# Learning a Target Surface One Substitution at a Time

The target is a plasmid replication protein from Methanobrevibacter sp., possibly a single domain of it. Proteins of this kind take part in copying plasmid DNA. The binder is a minibinder, a small protein built mostly of helices.

Target sequence: MEVLYHMAEKKANKAVSRTRNYATIVYPESAPENWCDILSGFHIPAFISPLHDQDRNPDGESKKPHYHVLLSWEGPKTLDQAKEVTAKFGGVGCEAVNSLRGYARYLCHLDNPEKYQYNPEDVMTICGADYHTAIGLPTDKYKIVREMILWCKENQVDSYAELLEYSSECRPDWFRALCDSCTVVMKEYLKSVTWTENRRVREERGL

Starting binder sequence: QEYPDSVLISFEDFLLFIFFVEDNGNSGDFTDDEKYAIIDAYRENGGSIKAVLDEAAEYDSSAYDVYEEFKQ

The predicted pose of the binder on its target:
């Protein structure tokens, strides 16, 4: 009974949507004077747009000056968890972001040539957020990993150390990926290759 | 949409899918601990894509949609 209850609890929790990226709007007219300090105190990577004081409504009237604030948590949060934070620095509304890159570019209207173009240099970043990386082209980790796997197959490499040595000498892009973002997956891949080859040899020998 | 438990993904394709989600999903990169959790879900469930997607969706809610793109 209790085990089944805990399993059902996990299913119910799966229905709660969680993401890492949320956006809100801050109106300097009504926000706490120290709202940037309050936001910084949460130690959450974040981007603050330039002051949007040139935006217009469809009817041609000026929009109230505002900041767009993009919060980028390291782990997933629910909307309610995000709202708790945005409310404390005076954020108005809180919405899950569908695309980190897309919203980061929207902070300056980079993909909206019909709107006023704000200067990316005026974006403030908090807690190690990197705006240049956020608005750039997506990394091609999938492509690089696929290249490494193909190379390992073609050269019968089953050693992470051998892949790392080759990469350091011949493929600096692979070497960077192996040190930064691909370590776990490539180690687990090469372990599986070794296990699969040992099974194939045993099956061929009738063992 | 949902997948039956009997639909499997190869370990190689599964590992490529992890990076495909990082490149195309809505939550950025998985942490190393999250990657291990997804790999464990794969191994504990015999390569079931449903098990992989359910675990990945805990960390990136777009996982199911991204998988539909990956299949193509």
């Amino acid at each position: 009974m209790e085990v089944l209850y805990h399993m059902a609890e996990k299913k119910a929790n799966k229905a709660v949507s969680r993401t890492r990226n949320y956006a809100t709007i801050v109106y300097p007219e009504s926000a706490p004077e120290n709202w940037c300090d309050i936001l910084s105190g949460f130690h959450i990577p974040a981007f603050i747009s330039p002051l949007h004081d040139q935006d217009r409504n469809p009817d041609g009237e000026s929009k109230k000056p505002h900041y767009h604030v993009l919060l980028s948590w390291e782990g997933p949060k629910t909307l309610d968890q995000a709202k708790e934070v945005t409310a404390k620095f005076g954020g108005v509304g809180c919405e899950a972001v569908n695309s980190l890159r897309g919203y980061a570019r929207y902070l300056c209207h980079l993909d909206n040539p019909e709107k006023y173009q704000y200067n990316p240099e005026d974006v403030m970043t908090i807690c190690g957020a990197d705006y240049h990386t956020a608005i750039g082209l997506p990394t091609d980790k999938y492509k690089i990993v696929r290249e490494m796997i193909l190379w390992c197959k073609e050269n019968q490499v089953d050693s992470y150390a051998e892949l790392l040595e080759y990469s350091s000498e011949c493929r600096p892009d692979w070497f960077r990926a192996l040190c930064d973002s691909c370590t776990v997956v490539m180690k687990e891949y090469l372990k599986s290759v070794t296990w699969t080859e040992n099974r194939r040899v045993r099956e061929e020998r009738g063992l | 949409q949902e997948y039956p438990d009997s639909v499997l993904i190869s370990f190689e394709d599964f590992l490529l899918f992890i990076f495909f989600v990082e490149d195309n999903g809505n939550s950025g990169d998985f942490t190393d601990d999250e990657k291990y959790a997804i790999i464990d879900a794969y191994r504990e469930n015999g390569g079931s894509i449903k098990a992989v997607l359910d675990e990945a969706a805990e960390y990136d809610s777009s996982a199911y949609d991204v998988y539909e793109e990956f299949k193509q």

The site is formed mainly by two target helices, one running from K141 to K153 and the other from S181 to R205, with nearby loops and a strand around R20 and N21. It mixes greasy patches (V145, V184, V185) with charged residues (K141, K153, E188).

In the starting binder, helix 1 does much of the work. L15, L16 and F19 cover the greasy patches, while E12 and E22 form salt bridges with the target's K153 and K141. Helix 2 adds Y36 against V184 and R43 in a salt bridge with E188.

Both the structures and the effects described here come from computation on modelled interfaces, not from experiment. Each mutant is compared with the baseline, the best design up to that point.

## I to R at position 18, R to M at position 43

With I to R at position 18 and R to M at position 43, the binder is expected to bind less tightly, so the baseline stays. In the baseline, I18 on helix 1 rests on the target's V185, and R43 on helix 2 pairs with E188. Neither new side chain settles into a reliable modelled position. A likely reason is that charged arginine suits greasy V185 poorly, but the two substitutions cannot be separated.

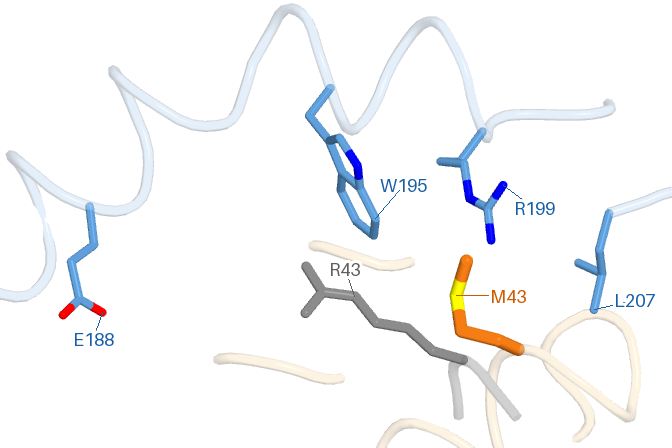
R to M at position 43, with the old side chain in gray, the new one in orange and the target's E188, W195, R199 and L207 in blue. Each close-up shows one of several predicted models, with close polar atoms joined by dashes; some don't hold up in repeat predictions, and the text doesn't count them.

## I to M at position 18, I to N at position 39

Against the target, the mutant with I to M at position 18 and I to N at position 39 is predicted to perform far worse than the baseline, which is kept. I18 touches V185, and I39 on helix 2 touches E188. The model places neither replacement with confidence. Polar asparagine may be a poor stand-in for isoleucine at position 39, though methionine at 18 could share the blame.

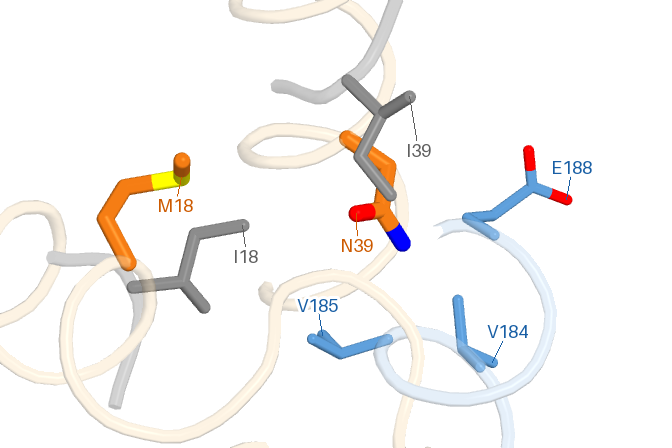
I to N at position 39 and I to M at position 18, laid onto the earlier design's pose, near the target's V184, V185 and E188.

## F to W at position 20, S to N at position 27, Y to L at position 36

Our model suggests that F to W at position 20, S to N at position 27 and Y to L at position 36 together do not noticeably affect recognition of the target. The baseline is unchanged. W20 still covers Y142, and L36 still covers V184. In the loop after helix 1, N27 keeps the hydrogen bond to T19 and adds one to N21, while E58 loses its salt bridge with R18. The gain and the loss may simply offset each other.

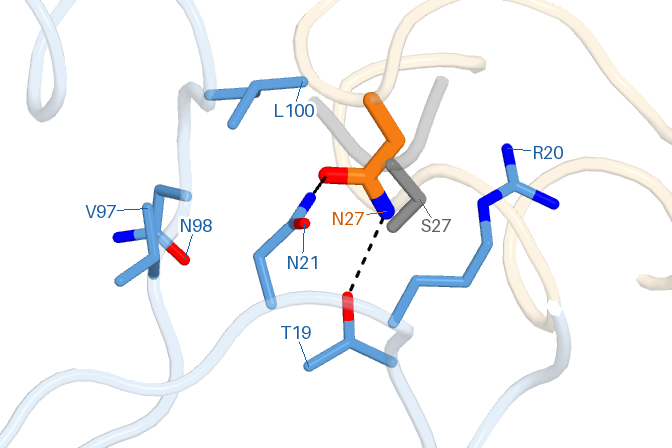
S to N at position 27, beside the target's T19, R20, N21, V97, N98 and L100.

## L to Y at position 8, F to A at position 11, F to T at position 19

With L to Y at position 8, F to A at position 11 and F to T at position 19, the binder is expected to bind more tightly, and all three substitutions join the baseline. Y8 has no steady contact. A11 gives up most of F11's packing on E188 and S192, and T19 keeps K141 and V145 but leaves V185. Meanwhile E12 gains Y189 and L15 gains E188. Smaller side chains on helix 1 may let their neighbors sit better, but no single substitution can be credited.

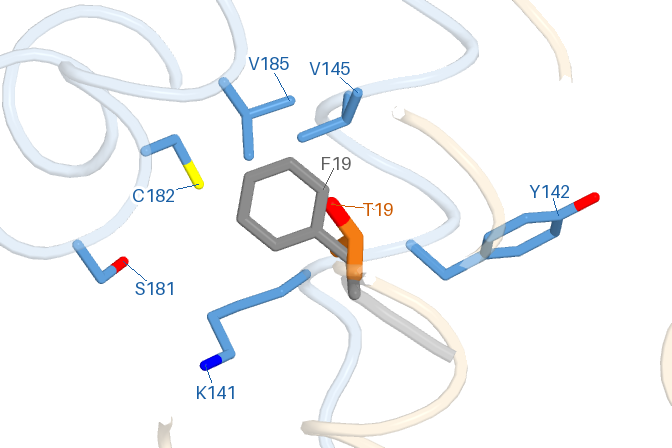
F to T at position 19, near the target's K141, Y142, V145, S181, C182 and V185.

## E to R at position 22, Y to R at position 36

Against the target, the mutant with E to R at position 22 and Y to R at position 36 is predicted to perform far worse than the baseline, which stays in place. E22, on helix 1, forms a salt bridge with the target's K141, and Y36 packs on V184 and E188. Both arginines lack a dependable modelled position. At position 22, the likely problem is charge: arginine would face a lysine of the same sign.

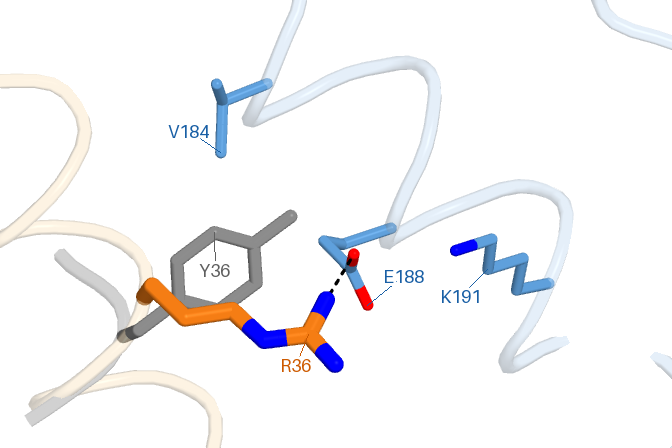
Y to R at position 36, near the target's V184, E188 and K191.

## L to N at position 15, E to N at position 22, G to P at position 28

Our model suggests that L to N at position 15, E to N at position 22 and G to P at position 28 strongly hinder recognition of the target. The baseline is retained. L15 lies on V185, E188 and Y189, E22 pairs with K141, and G28 makes only slight contact with R20 and L100. None of the replacements is placed with confidence. Asparagine is a polar swap for a greasy residue at 15 and removes the charge at 22, so either could contribute.

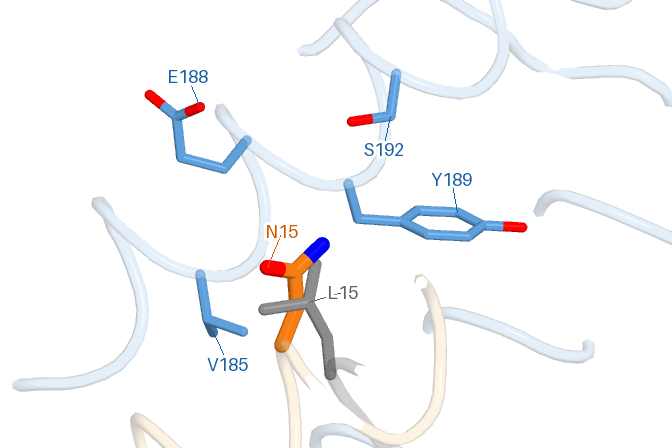
L to N at position 15, near the target's V185, E188, Y189 and S192.

## E to D at position 22, Y to F at position 36, Y to R at position 59

With E to D at position 22, Y to F at position 36 and Y to R at position 59, the binder is expected to bind much less tightly, so nothing is carried forward. The baseline has E22 paired with K141, Y36 on V184 and E188, and Y59 of helix 3 on P76. All three new side chains are left without a trusted position. Aspartate keeps the charge but is shorter, which may weaken its reach to K141. The contacts cannot say which substitution matters most.

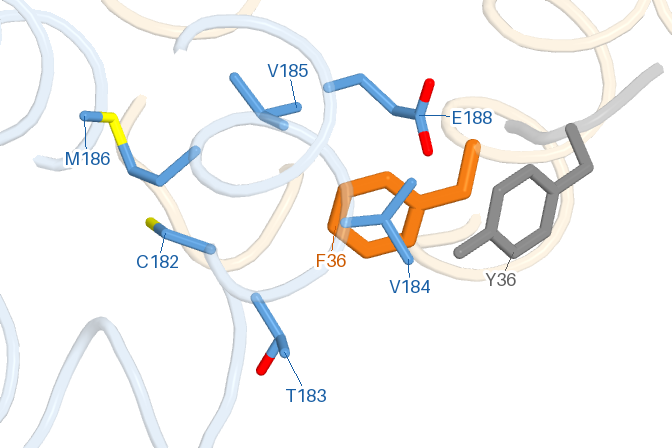
Y to F at position 36, laid onto the earlier design's pose, near the target's C182, T183, V184, V185, M186 and E188.

## D to S at position 29, F to W at position 30

Against the target, the mutant with D to S at position 29 and F to W at position 30 is predicted to perform on a par with the baseline, which does not change. D29, in the loop, has a salt bridge with K141; S29 replaces it with a hydrogen bond to the same lysine. W30, like F30, only grazes R20. The pose shifts, and Y59 leaves P76. Keeping a polar link to K141 may help explain the small effect.

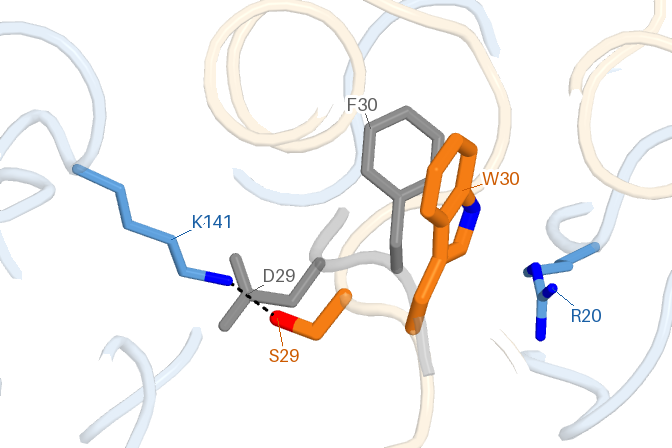
D to S at position 29 and F to W at position 30, near the target's R20 and K141.

## N to S at position 26, N to Y at position 45

Our model suggests that N to S at position 26 and N to Y at position 45 do not noticeably affect recognition of the target. The baseline stands. N26, in the loop, packs on N98 and shares a backbone-to-backbone hydrogen bond with L100; S26 makes only light contact there. Position 45 has no steady contact either way. T19 picks up packing on V185, which may make up for the loss.

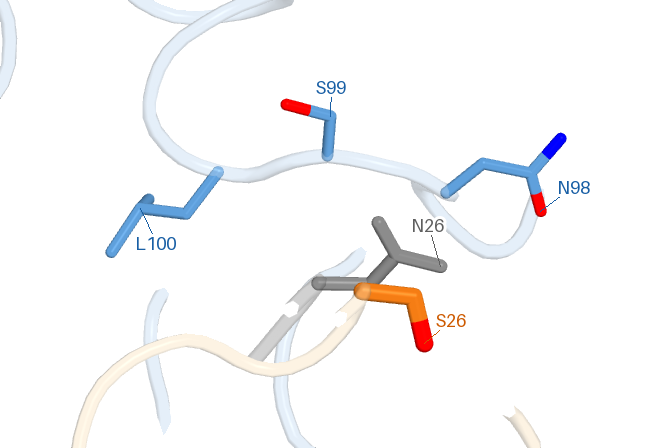
N to S at position 26, near the target's N98, S99 and L100.

## F to W at position 20, R to K at position 43

With F to W at position 20 and R to K at position 43, the binder is expected to bind much more tightly, and both substitutions enter the baseline. W20 rests on Y142 just as F20 did. At position 43 the partner changes: R43 pairs with E188, whereas K43 packs on W195, where F14 and L15 now pack too. The contacts suggest that covering aromatic W195 is worth more here than the salt bridge. The earlier mutant carrying W20 was on a par with its baseline, which also points toward K43 without proving it.

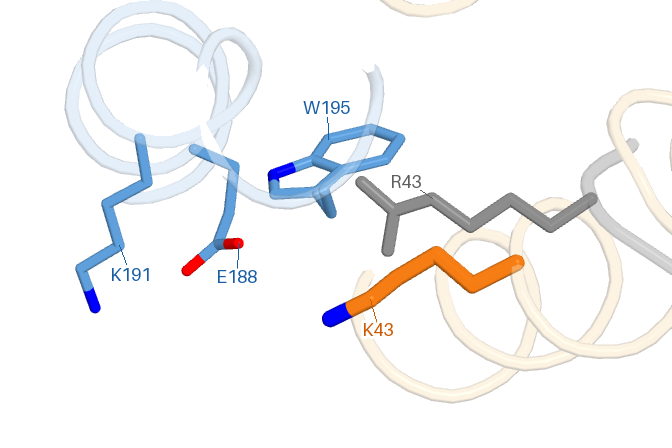
R to K at position 43, near the target's E188, K191 and W195.

## T to F at position 19, K to R at position 43, D to N at position 54

Against the target, the mutant with T to F at position 19, K to R at position 43 and D to N at position 54 is predicted to perform far worse than the baseline, which is kept. T19 packs on K141 and V145, K43 on W195, and D54 of helix 3 pairs with K14. None of the new side chains is reliably placed. Asparagine cannot form D54's salt bridge, but the other two substitutions also undo earlier gains, so the cause stays open.

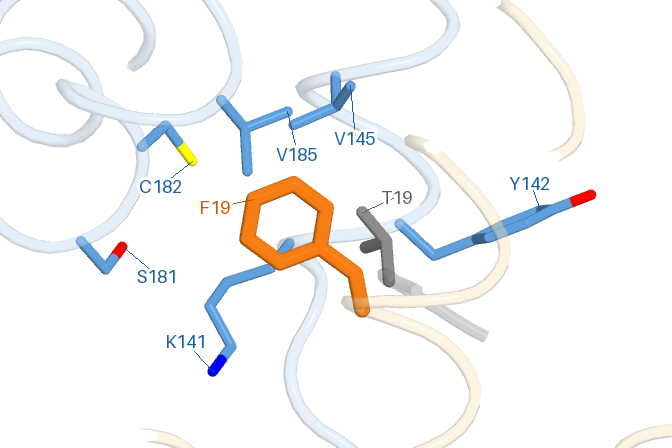
T to F at position 19, near the target's K141, Y142, V145, S181, C182 and V185.

## S to G at position 27, E to K at position 55

Our model suggests that S to G at position 27 and E to K at position 55 do not noticeably affect recognition of the target. The baseline remains. S27 has a hydrogen bond to T19 and packs on R20. Glycine, with no side chain to offer, still makes a backbone hydrogen bond to R20, which may be enough. Position 55, on helix 3, has no steady contact before or after.

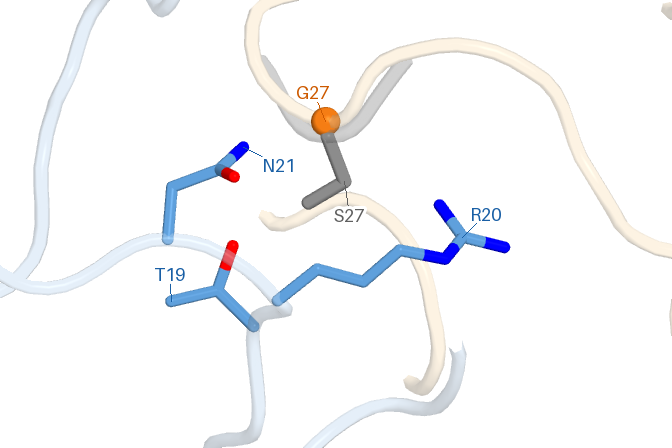
S to G at position 27, near the target's T19, R20 and N21.

## D to H at position 5, E to D at position 34, A to E at position 57

With D to H at position 5, E to D at position 34 and A to E at position 57, the binder is expected to bind about as tightly, and the baseline does not move. On helix 2, E34 has a salt bridge with the target's R20, and D34 keeps it, as the shared negative charge would allow. Position 5 has no steady contact, and position 57 makes only passing ones.

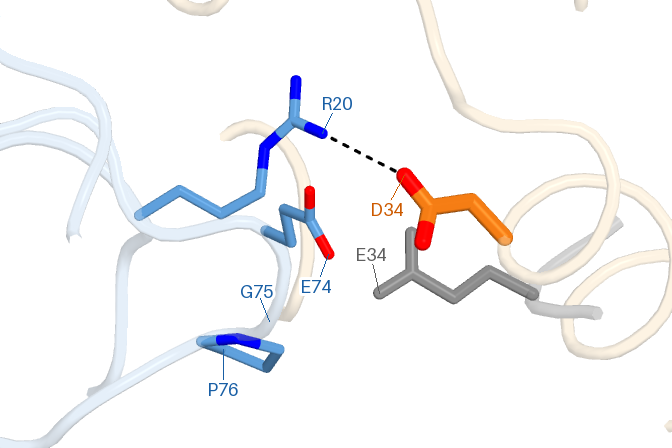
E to D at position 34, near the target's R20, E74, G75 and P76.

## F to L at position 14, S to G at position 27

Against the target, the mutant with F to L at position 14 and S to G at position 27 is predicted to perform on a par with the baseline, which is unchanged. L14, on helix 1, still packs on W195, since leucine is also greasy. L15 leaves W195, but A11 gains N198, both by packing and through a backbone hydrogen bond. G27 has only light contact with R20 and N21.

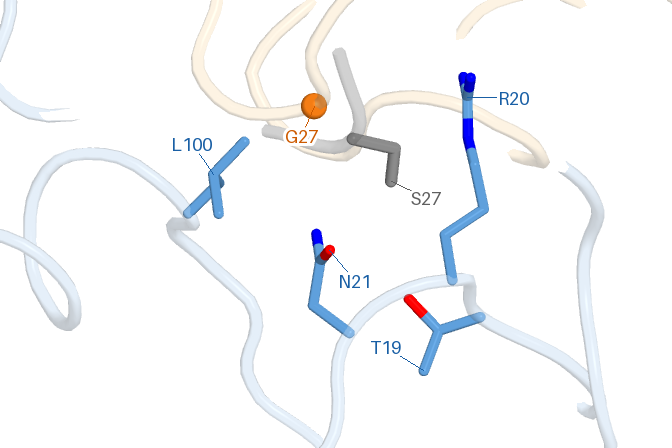
S to G at position 27, near the target's T19, R20, N21 and L100.

## V to E at position 7, Y to L at position 8, N to D at position 26

Our model suggests that V to E at position 7, Y to L at position 8 and N to D at position 26 hinder recognition of the target, so the baseline holds. The pose shifts. N26 loses its packing on N98 and its hydrogen bonds to N21 and N98, and D26 has a backbone-to-backbone bond with L100 instead. S27 also lets go of T19 and R20. These losses in the loop may explain the drop, though no substitution can be singled out.

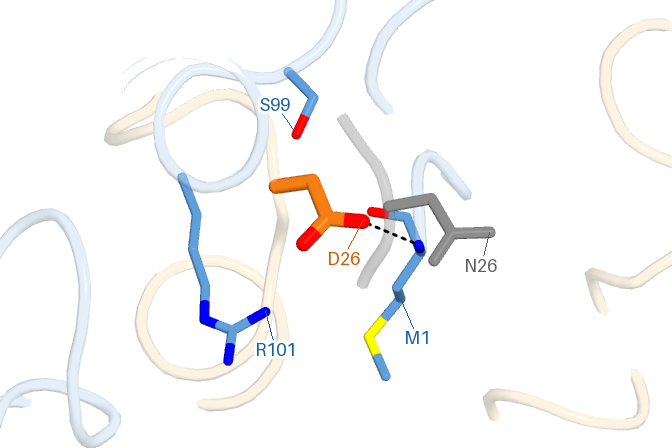
N to D at position 26, with the old binder laid onto the new pose, near the target's M1, S99 and R101.

## F to L at position 14, K to R at position 43

With F to L at position 14 and K to R at position 43, the binder is expected to bind much less tightly, and the baseline survives. R43 regains the salt bridge with E188 but gives up W195, and L14 and L15 lose W195 as well. Because L14 was tolerated alongside G27, the arginine is the likelier culprit. Again, W195 appears to matter more than the extra salt bridge.

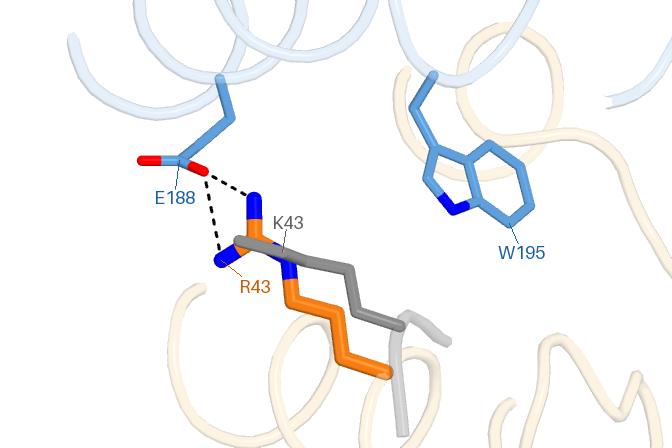
K to R at position 43, near the target's E188 and W195.

## F to L at position 14, K to I at position 71

Against the target, the mutant with F to L at position 14 and K to I at position 71 is predicted to perform better than the baseline, and both substitutions are adopted. L14 stays on W195. The pose shifts, A11 gains N198, and the backbone of Y8 forms a hydrogen bond to R205. I71, on helix 4, touches nothing steadily, so the contacts do not show what it contributes.

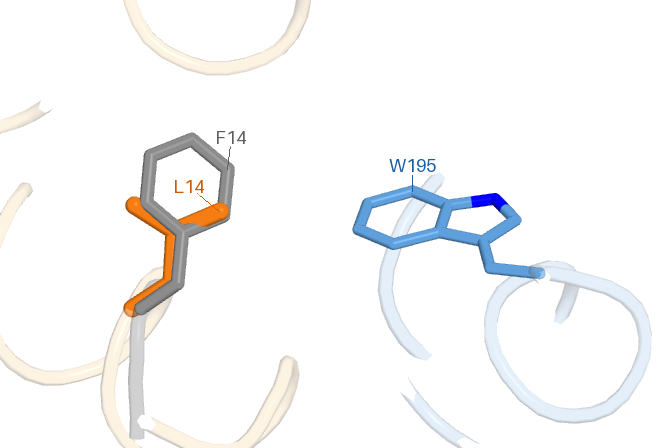
F to L at position 14, near the target's W195.

## E to R at position 22, Y to R at position 36, on the newer baseline

Our model suggests that E to R at position 22 and Y to R at position 36 strongly hinder recognition of the target here too, and the baseline stays. E22 still pairs with K141, and Y36 still covers V184 and E188. Neither arginine finds a dependable position. The like charges of R22 and K141 remain a plausible reason, and the improved surroundings do not rescue the pair.

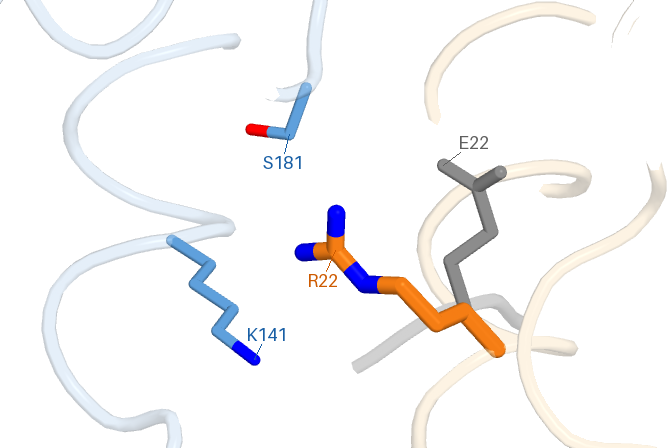
E to R at position 22, near the target's K141 and S181.

## The best design

The overall best is the mutant that brought in L14 and I71, which also carries Y8, A11, T19, W20 and K43. It is predicted to bind far better than the starting binder.

Final binder sequence: QEYPDSVYISAEDLLLFITWVEDNGNSGDFTDDEKYAIIDAYKENGGSIKAVLDEAAEYDSSAYDVYEEFIQ

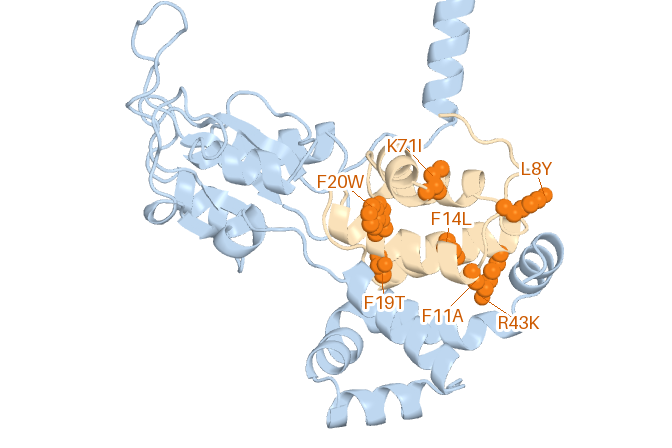
The whole final complex, with the target in pale blue, the binder in pale orange and the side chains that differ from the start as orange spheres.

## What this target wants from a binder

The predictions favor a greasy helix 1 with a negative charge near its end. L15 and L16 cover V145, V185 and Y189, and E22 pairs with K141. Arginine, asparagine and aspartate at position 22 all appear in mutants predicted to be far worse, always with other substitutions, so keeping glutamate is the cautious choice.

W195 deserves cover. Lysine is favored at position 43; both returns to arginine come with large predicted losses, even where the salt bridge with E188 reforms. Leucine works at position 14 when it stays on W195. Threonine looks preferable to phenylalanine at position 19, although that evidence is always bundled.

On helix 2, position 36 seems to want a greasy or aromatic side chain against V184. Leucine was tolerated early on, arginine fared badly twice, and phenylalanine's poor result is clouded by its companions. Isoleucine at positions 18 and 39 is also best left alone, with the same caution. A negative charge at position 34 suits R20, whether glutamate or aspartate.

The loop is more forgiving. Position 27 accepts serine, asparagine or glycine, and position 29 accepts serine in place of aspartate. What to avoid, on these predictions, is positive charge facing K141, polar side chains over the greasy patches, and trading contact with W195 for one more salt bridge.